Designing a minibinder against a FAS1-like dehydratase domain

The target was a FAS1-like dehydratase domain-containing protein from Chloroflexota. Its binding site combined one face of a helix, a neighbouring stretch of loop and parts of several strands. The starting minibinder, 79 residues long, met this surface mainly through four strands of its own.

Target sequence: MPDLEDLTPEMKAAIGQEVGAPVIYEVTTQGIRTFARAVGYTNPIYYDADAARAKGHRDLLAPPGFYGMPIYDPSAGGAIENNTSGAVWEQLYPRRLNGGTEVEPVEHVYAGDVLEARTRVTNLALRTSRMGQMLVREAETVYTRTSDGAIVGRMRNTGLRY

Starting binder sequence: MKIILLDKMYLPFYDDDGEPIYVQVFLYLIKGPKPRKVLFVAFYHKDELKISATNISLDATDEEINEKVKEMVKELLEE

Here is the predicted structure of the unmutated complex.
């Protein structure tokens, strides 16, 4: 495909828009303890709910930036968080590389929390590299706790497509 | 200490009965004094949630990561 001189009108219109369906995450005791152990946290608040409550937390505390796991949906072939939509950047730039992710924790997350993740494209930009023209896609995912509507965190992702 | 999600993917596997298993894989980078990568694997098998996580080398290749995921899935299925 020949190099583009500017973003297409469809790409420009995508900036600021949500991509993919919302994804539901479940934060489980098993998930918290497994993650905490692998990362090497030793504080009992990540392993023992009574210890967490003694420190003023309402339940077993998830480490900052751990938002559980997507809920499995057998009707979707198990791929709830798959962003393989027919988005224009997938058609023009089908290959991708991860460019990085930053996490901004906002509120504590606890065992039993159910979170809704919504992702929005925040920027698209064309770049020339030694590998040819690339599309840089920046996106933000906002995690909201379904029980009270609170935003618990934001993730900002940079993806590279070619 | 900062936690960065480097990649997430869904991979199909099959159990001994030929039923599909949709494995969720998360690769994290843990920044700090002891930086490391954590590979986190989760899936449902026969209505039971299976979860495992492990540390991997910062310079692990995609091939090494794929092989580790296969090992983790096999171990979880044997539980």
């Amino acid at each position: 495909m020949p190099d583009l001189e500017d973003l297409t009108p469809e790409m420009k219109a995508a900036i600021g828009q949500e991509v993919g369906a919302p994804v539901i995450y479940e934060v489980t005791t098993q998930g918290i303890r497994t993650f905490a152990r692998a990362v090497g946290y030793t504080n009992p608040i990540y392993y023992d709910a009574d210890a967490a409550r003694a420190k003023g937390h309402r339940d077993l505390l998830a480490p900052p930036g751990f938002y559980g796991m997507p809920i499995y949906d057998p009707s979707a072939g198990g791929a709830i968080e798959n962003n393989t939509s027919g988005a224009v950047w997938e058609q023009l730039y089908p290959r991708r590389l991860n460019g990085g992710t930053e996490v901004e924790p906002v509120e504590h997350v606890y065992a039993g929390d159910v979170l809704e993740a919504r992702t929005r494209v925040t920027n698209l930009a064309l770049r020339t590299s030694r590998m040819g023209q690339m599309l840089v896609r920046e996106a933000e995912t906002v995690y909201t706790r379904t029980s009270d509507g609170a935003i618990v965190g934001r993730m900002r992702n940079t993806g590279l497509r070619y | 200490m900062k936690i960065i999600l480097l990649d997430k993917m869904y991979l199909p596997f099959y159990d001994d009965d030929g039923e599909p298993i949709y494995v969720q894989v998360f690769l994290y980078l843990i920044k700090g004094p002891k930086p490391r990568k954590v590979l986190f694997v989760a899936f449902y098998h026969k209505d039971e949630l299976k979860i495992s996580a492990t540390n991997i080398s910062l310079d692990a290749t995609d091939e090494e990561i794929n092989e580790k995921v296969k090992e983790m899935v096999k171990e979880l299925l044997e539980e």

All structures, and all judgements of whether a mutation strengthened, weakened or preserved binding, came from computation rather than measurement. Each variant was made from, and compared with, the best design so far, called the parent sequence. All mutations were in the binder.

1. The first variant combined Y22→F and F40→R, and in summary it was a large predicted setback. In the parent, Y22 on strand 2 lay against target Y72, G77 and G78, while F40 on strand 3 rested on target T34, F35, F66 and M69. The variant could not be placed reliably on the target. Burying arginine's charge in that largely nonpolar patch was a plausible cause, although the lost hydroxyl at position 22 was not tested separately.

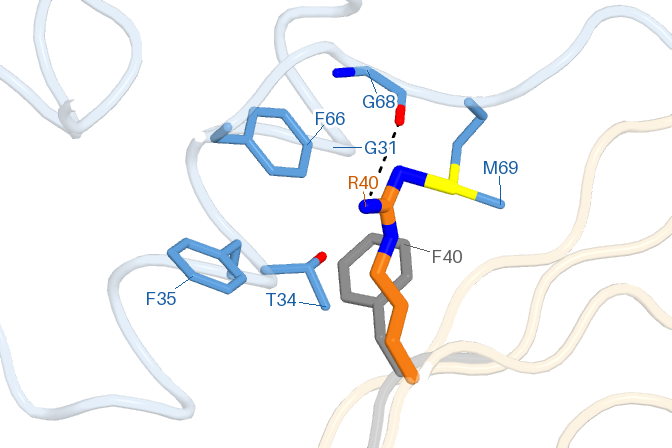
F40→R beside target T34, F35, F66 and M69, with the old side chain gray, the new one orange and target residues blue. Here and below, any dashes link polar atoms that lie close in one sampled model; some don't hold up in repeat predictions, and the text doesn't count them.

2. I4→R with Y28→E probably left the binder holding the target far less tightly. I4 on strand 1 had only grazed target T101, whereas Y28 on strand 2 had packed against target F35. No dependable bound structure emerged. Replacing an aromatic ring with a carboxylate beside phenylalanine would be unfavorable, but either new charge might have been responsible.

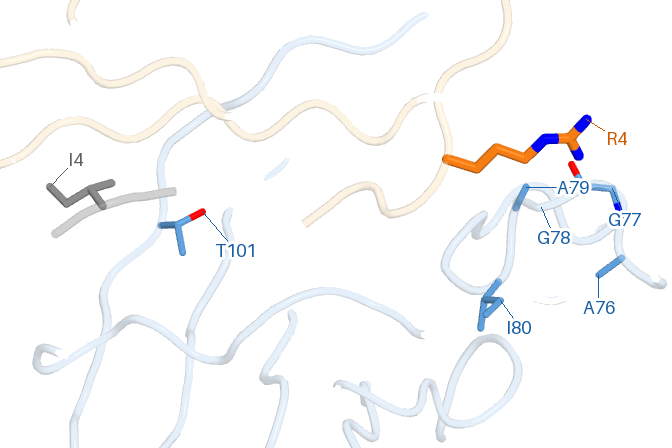
I4→R near target T101 and the G77–I80 loop, with the variant overlaid on the earlier design's pose.

3. Benchmarked against the parent, the variant carrying Y10→R, F40→Y and L49→F ranked far lower for predicted binding. Y10 on strand 1 had packed on target E81, and L49 on strand 4 had brushed target T28 and Q30. The variant's placement was too uncertain to reveal new contacts. Tyrosine's hydroxyl may have fitted poorly in the nonpolar patch around position 40, but the three effects could not be separated.

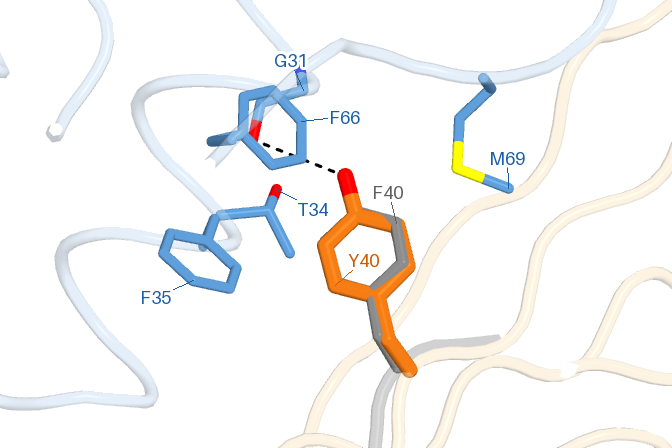
F40→Y among target G31, T34, F35, F66 and M69.

4. The bottom line on L6→I with Q24→T was improved predicted binding, and this variant became the parent. On strand 2, T24 preserved glutamine's hydrogen bond to the backbone of target P70 and packed on target M69. On strand 1, position 6 lost its backbone hydrogen bond to target N98, and L5 lost its own to target T101, while binder K8 and F26 gained packing on target N82 and Y25, respectively. Both new residues are beta-branched and suit strands, which may have helped; the mixed contact changes did not settle the cause.

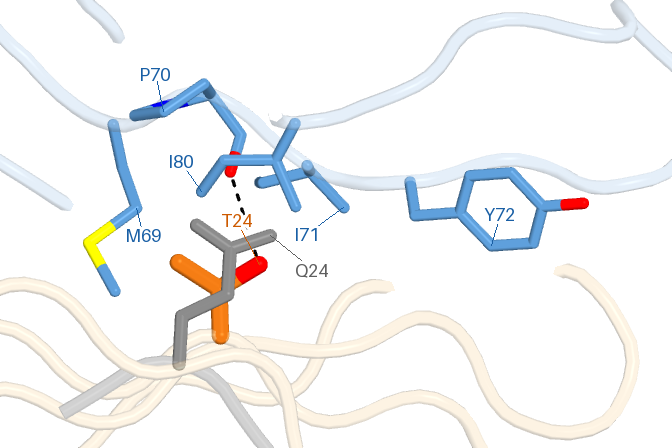
Q24→T beside target M69, P70, I71 and Y72.

5. With D7→P and F26→I, computed affinity stayed about level, so the parent was kept. Position 7 remained marginal, its glancing contact moving from target R96 to T101. F26 on strand 2 had covered target Y25, M69 and P70, whereas isoleucine scarcely reached target G68. Binder V38 and L49 gained packing, perhaps offsetting this and other losses at I3 and K8. An aromatic ring at position 26 appeared dispensable.

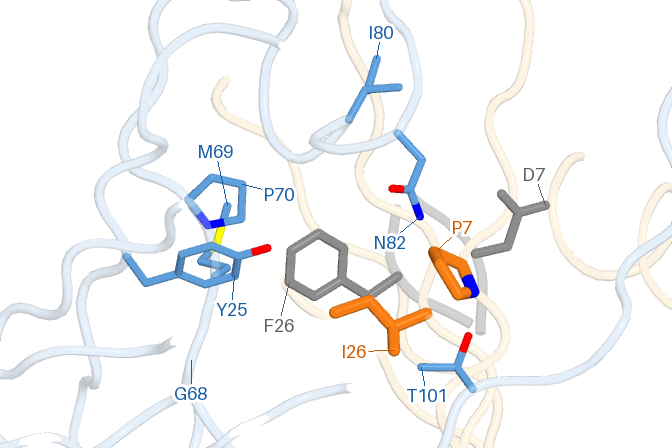
F26→I and D7→P, with target Y25, G68, M69, P70 and T101.

6. In summary, T24→V was predicted to be neutral, and it was not carried forward. Valine, which resembles threonine but has a methyl in place of the hydroxyl, packed on target P70 without hydrogen bonding to its backbone. This single mutation suggested that a compact, branched side chain was sufficient here and that the hydrogen bond added little net benefit.

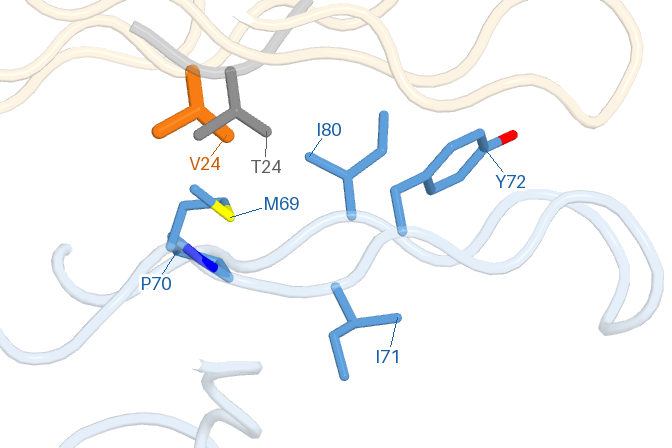
T24→V next to target M69, P70 and I71.

7. M9→K probably made the binder grip the target more tightly, and it entered the parent sequence. M9 on strand 1 had made no stable contact, and lysine only skimmed target G78 and I80. Its neighbours changed more: K8 exchanged packing on target N82 for E81, and Y10 gained target G78 and A79. The benefit belonged to this one mutation but seemed indirect, perhaps because a water-compatible side chain let the strand settle better against the loop.

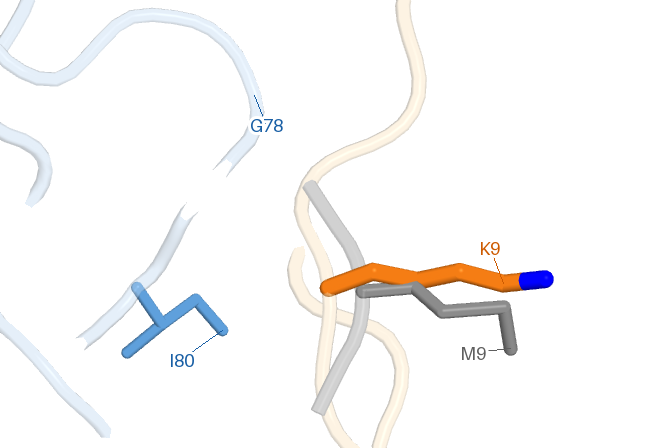
M9→K near target G78 and I80.

8. Compared with the parent, the variant with Y28→F, F40→V and A42→I ranked far lower for predicted binding. Y28 and F40 had both rested on target F35 and F66, and A42 on strand 3 had sat against target M69. No trustworthy complex was obtained. Valine may have left a cavity at position 40, or isoleucine may have crowded a space suited to alanine; neither explanation was tested alone.

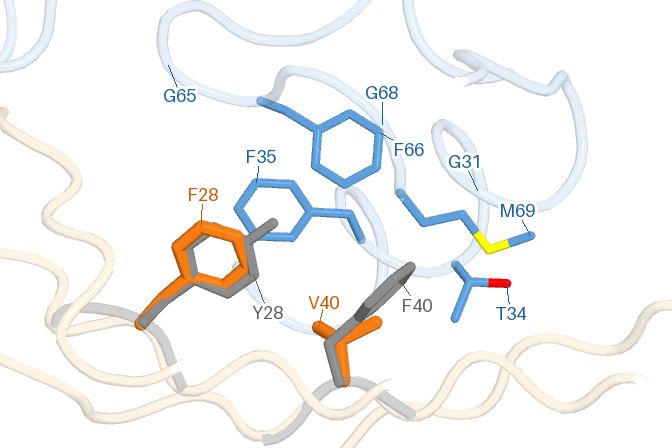
F40→V and Y28→F near target F35, F66 and M69, with the variant superimposed on the earlier design's pose.

9. For I4→V with F40→M, the verdict was improved predicted binding, and both were retained. V4 packed on target T101 just as isoleucine had. M40 kept phenylalanine's contacts with target T34, F35 and F66 and also reached G31 and M69. A long, flexible, nonpolar side chain plausibly filled this patch better than a rigid ring. That reading fitted the earlier results with charged, hydroxyl-bearing and short replacements, although position 40 was never changed alone.

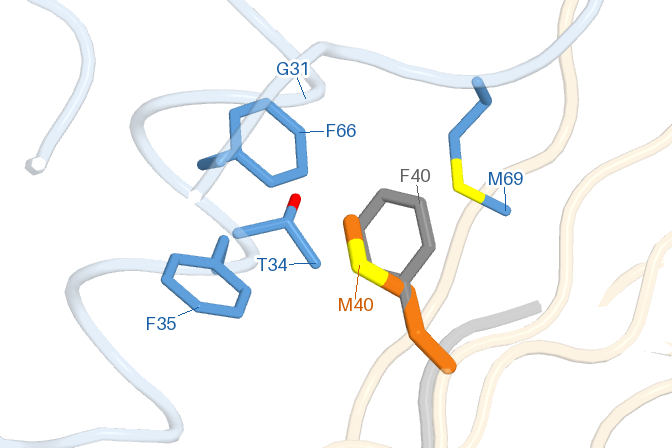
F40→M among target G31, T34, F35, F66 and M69.

10. M1→E, K8→Q and F26→Q together raised the computed affinity and gave a new parent. E1, in the N-terminal loop, kept methionine's packing on target Y41 and added a hydrogen bond to it. Q8 left target I80 to hydrogen bond with target Y25 and pack on Y25 and P70. Q26 gave up the ring's packing on those two residues, kept target M69 and hydrogen bonded to the backbone of target G68. Each mutation thus paired a polar group with a target partner, a likely source of the shared gain.

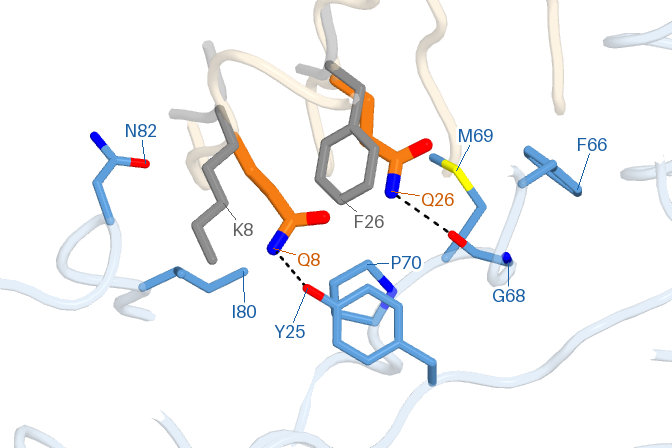
F26→Q and K8→Q, with target Y25, G68, M69, P70 and I80.

11. E1→Q with R36→K amounted to a neutral change in the prediction, and the parent stood. Q1 lost glutamate's hydrogen bond and packing with target Y41, while K36 on strand 3 reproduced arginine's hydrogen bond to the backbone of target V39. The terminal contact therefore seemed to contribute little.

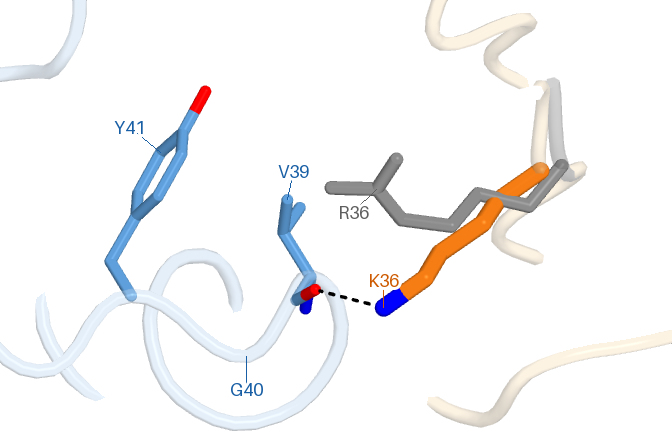
R36→K beside target V39, G40 and Y41.

12. I3→M probably left the binder attached about as tightly as before, and it was not adopted. Isoleucine on strand 1 had packed on target F35, Y41, P63 and G65; methionine kept these contacts and added P64. Either hydrophobic residue apparently served, and the longer reach brought no predicted gain.

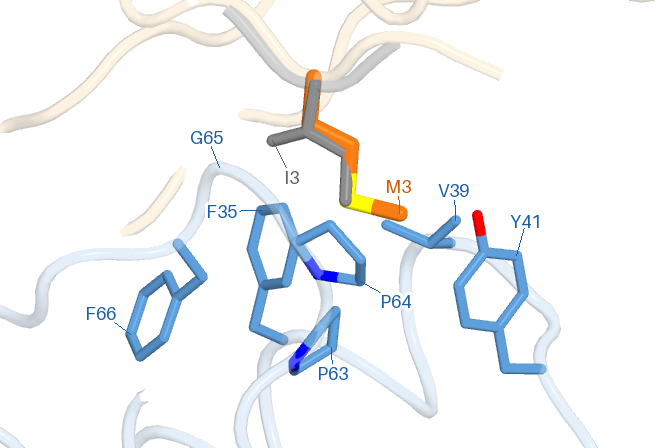
I3→M against target F35, Y41, P63, P64 and G65.

13. Set against the parent, the variant with Q26→F and N55→Q ranked lower for predicted binding and was discarded. The restored ring packed on target M69 and P70 but could not hydrogen bond to the target G68 backbone, and binder T24 lost its bond to P70. On strand 4, Q55 kept asparagine's hydrogen bond to the target A38 backbone and added one to V39. The result was consistent with a preference for glutamine at position 26, though the longer side chain at 55 might also have been costly.

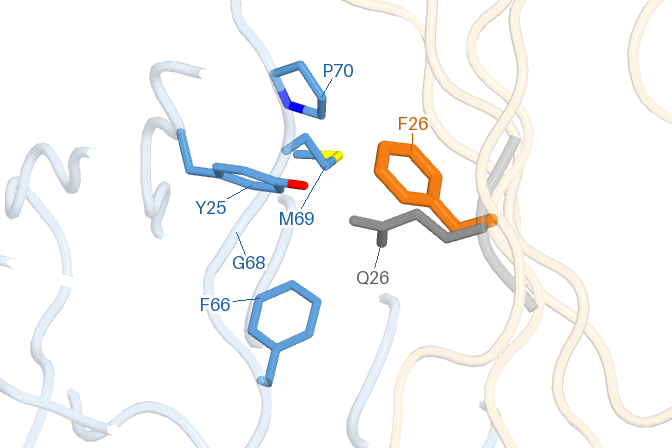
Q26→F near target Y25, G68, M69 and P70.

14. The upshot of Y10→V with V41→M was essentially unchanged predicted binding, so the parent remained. Y10 had hydrogen bonded to the backbone of target Y72 and packed on Y72, G78, A79 and I80; valine retained only I80. Position 41 on strand 3 merely grazed target M69 in both forms. Binder Y22 gained packing on target P74, but the contacts did not fully explain why so large a loss was tolerated.

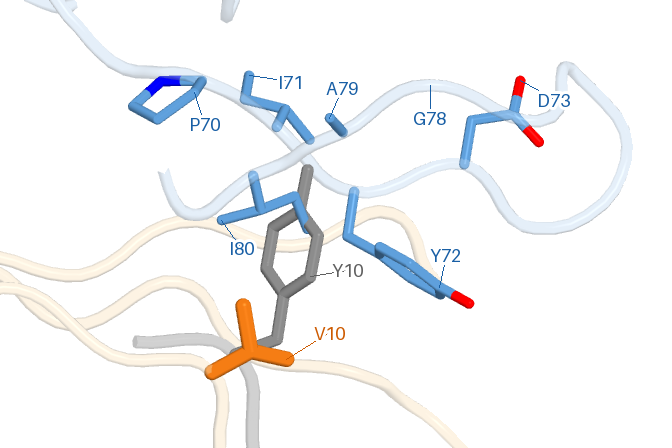
Y10→V beside target Y72, G78, A79 and I80.

15. Computed affinity held steady with L5→A and Y28→F, and neither was kept. L5 on strand 1 had only lightly touched target Y25, T101, Y143 and M155, so shortening it probably sacrificed little. F28 packed on target F35 and F66 as tyrosine had, suggesting that the hydroxyl was unnecessary. It also pointed to the mutations at 40 and 42 as the likelier trouble in variant 8.

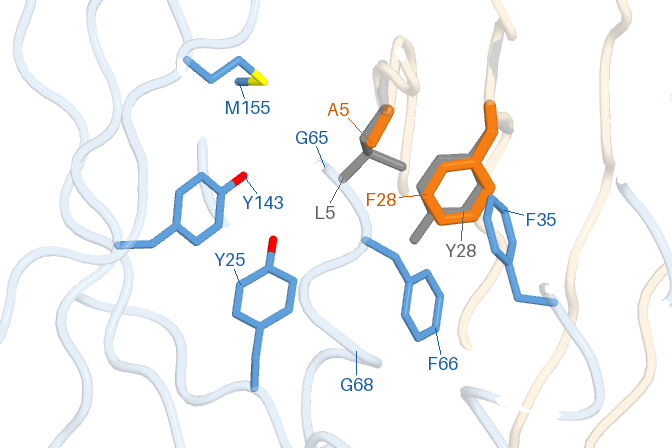
Y28→F and L5→A, with target F35, F66, Y143 and M155.

16. Taken together, R36→V, Y44→H and I51→V were predicted to be neutral, leaving the parent in place. V36 lost the hydrogen bond to the target V39 backbone. H44 on strand 3 preserved packing on target I71, and V51 on strand 4 kept target Q30 and added T34. These positions appeared to accept smaller side chains, although gains and losses could have cancelled.

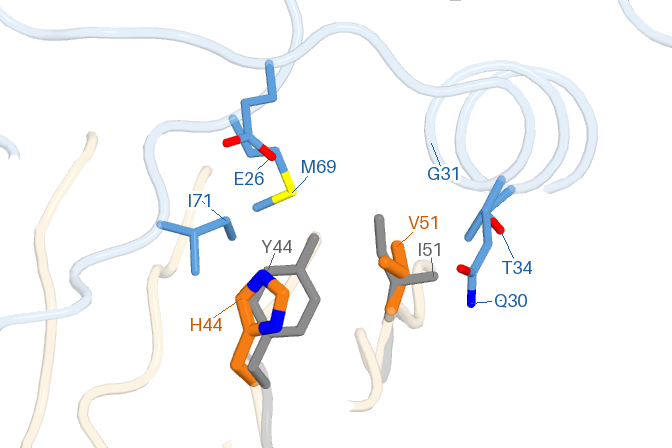
I51→V and Y44→H, with target Q30, T34 and I71.

The best design overall was variant 10, which carried M1→E, I4→V, L6→I, K8→Q, M9→K, Q24→T, F26→Q and F40→M. It ranked far above the starting binder for predicted binding, and its interface was modelled with confidence.

Final binder sequence: EKIVLIDQKYLPFYDDDGEPIYVTVQLYLIKGPKPRKVLMVAFYHKDELKISATNISLDATDEEINEKVKEMVKELLEE

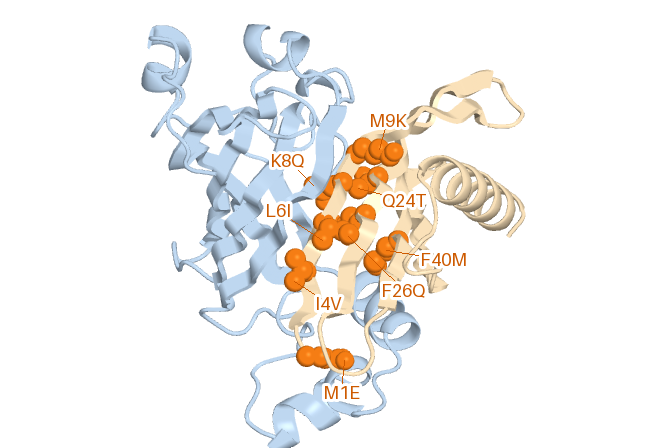
The final complex, with the target pale blue, the binder pale orange and side chains that differ from the start shown as orange spheres.

The predictions favored a nonpolar centre covering target T34, F35, F66 and M69. In the binder, this meant methionine at position 40, an aromatic ring at 28, isoleucine or methionine at 3, and the original small alanine at 42. Along the target loop and Y25, they favored glutamines at binder positions 8 and 26 as hydrogen-bonding partners, a compact branched residue at 24, and lysine over methionine at 9. Binder N55 hydrogen bonded to the target A38 backbone, and K31, which was never varied, formed a salt bridge with target E102. Binder positions 1, 5, 10, 36, 44 and 51 appeared more forgiving.

The changes to avoid were those that disturbed the centre: a charge at binder position 28 or 40, a hydroxyl at 40, or a shorter residue at 40 beside a bulkier one at 42. Each accompanied a large predicted loss, though always together with other mutations.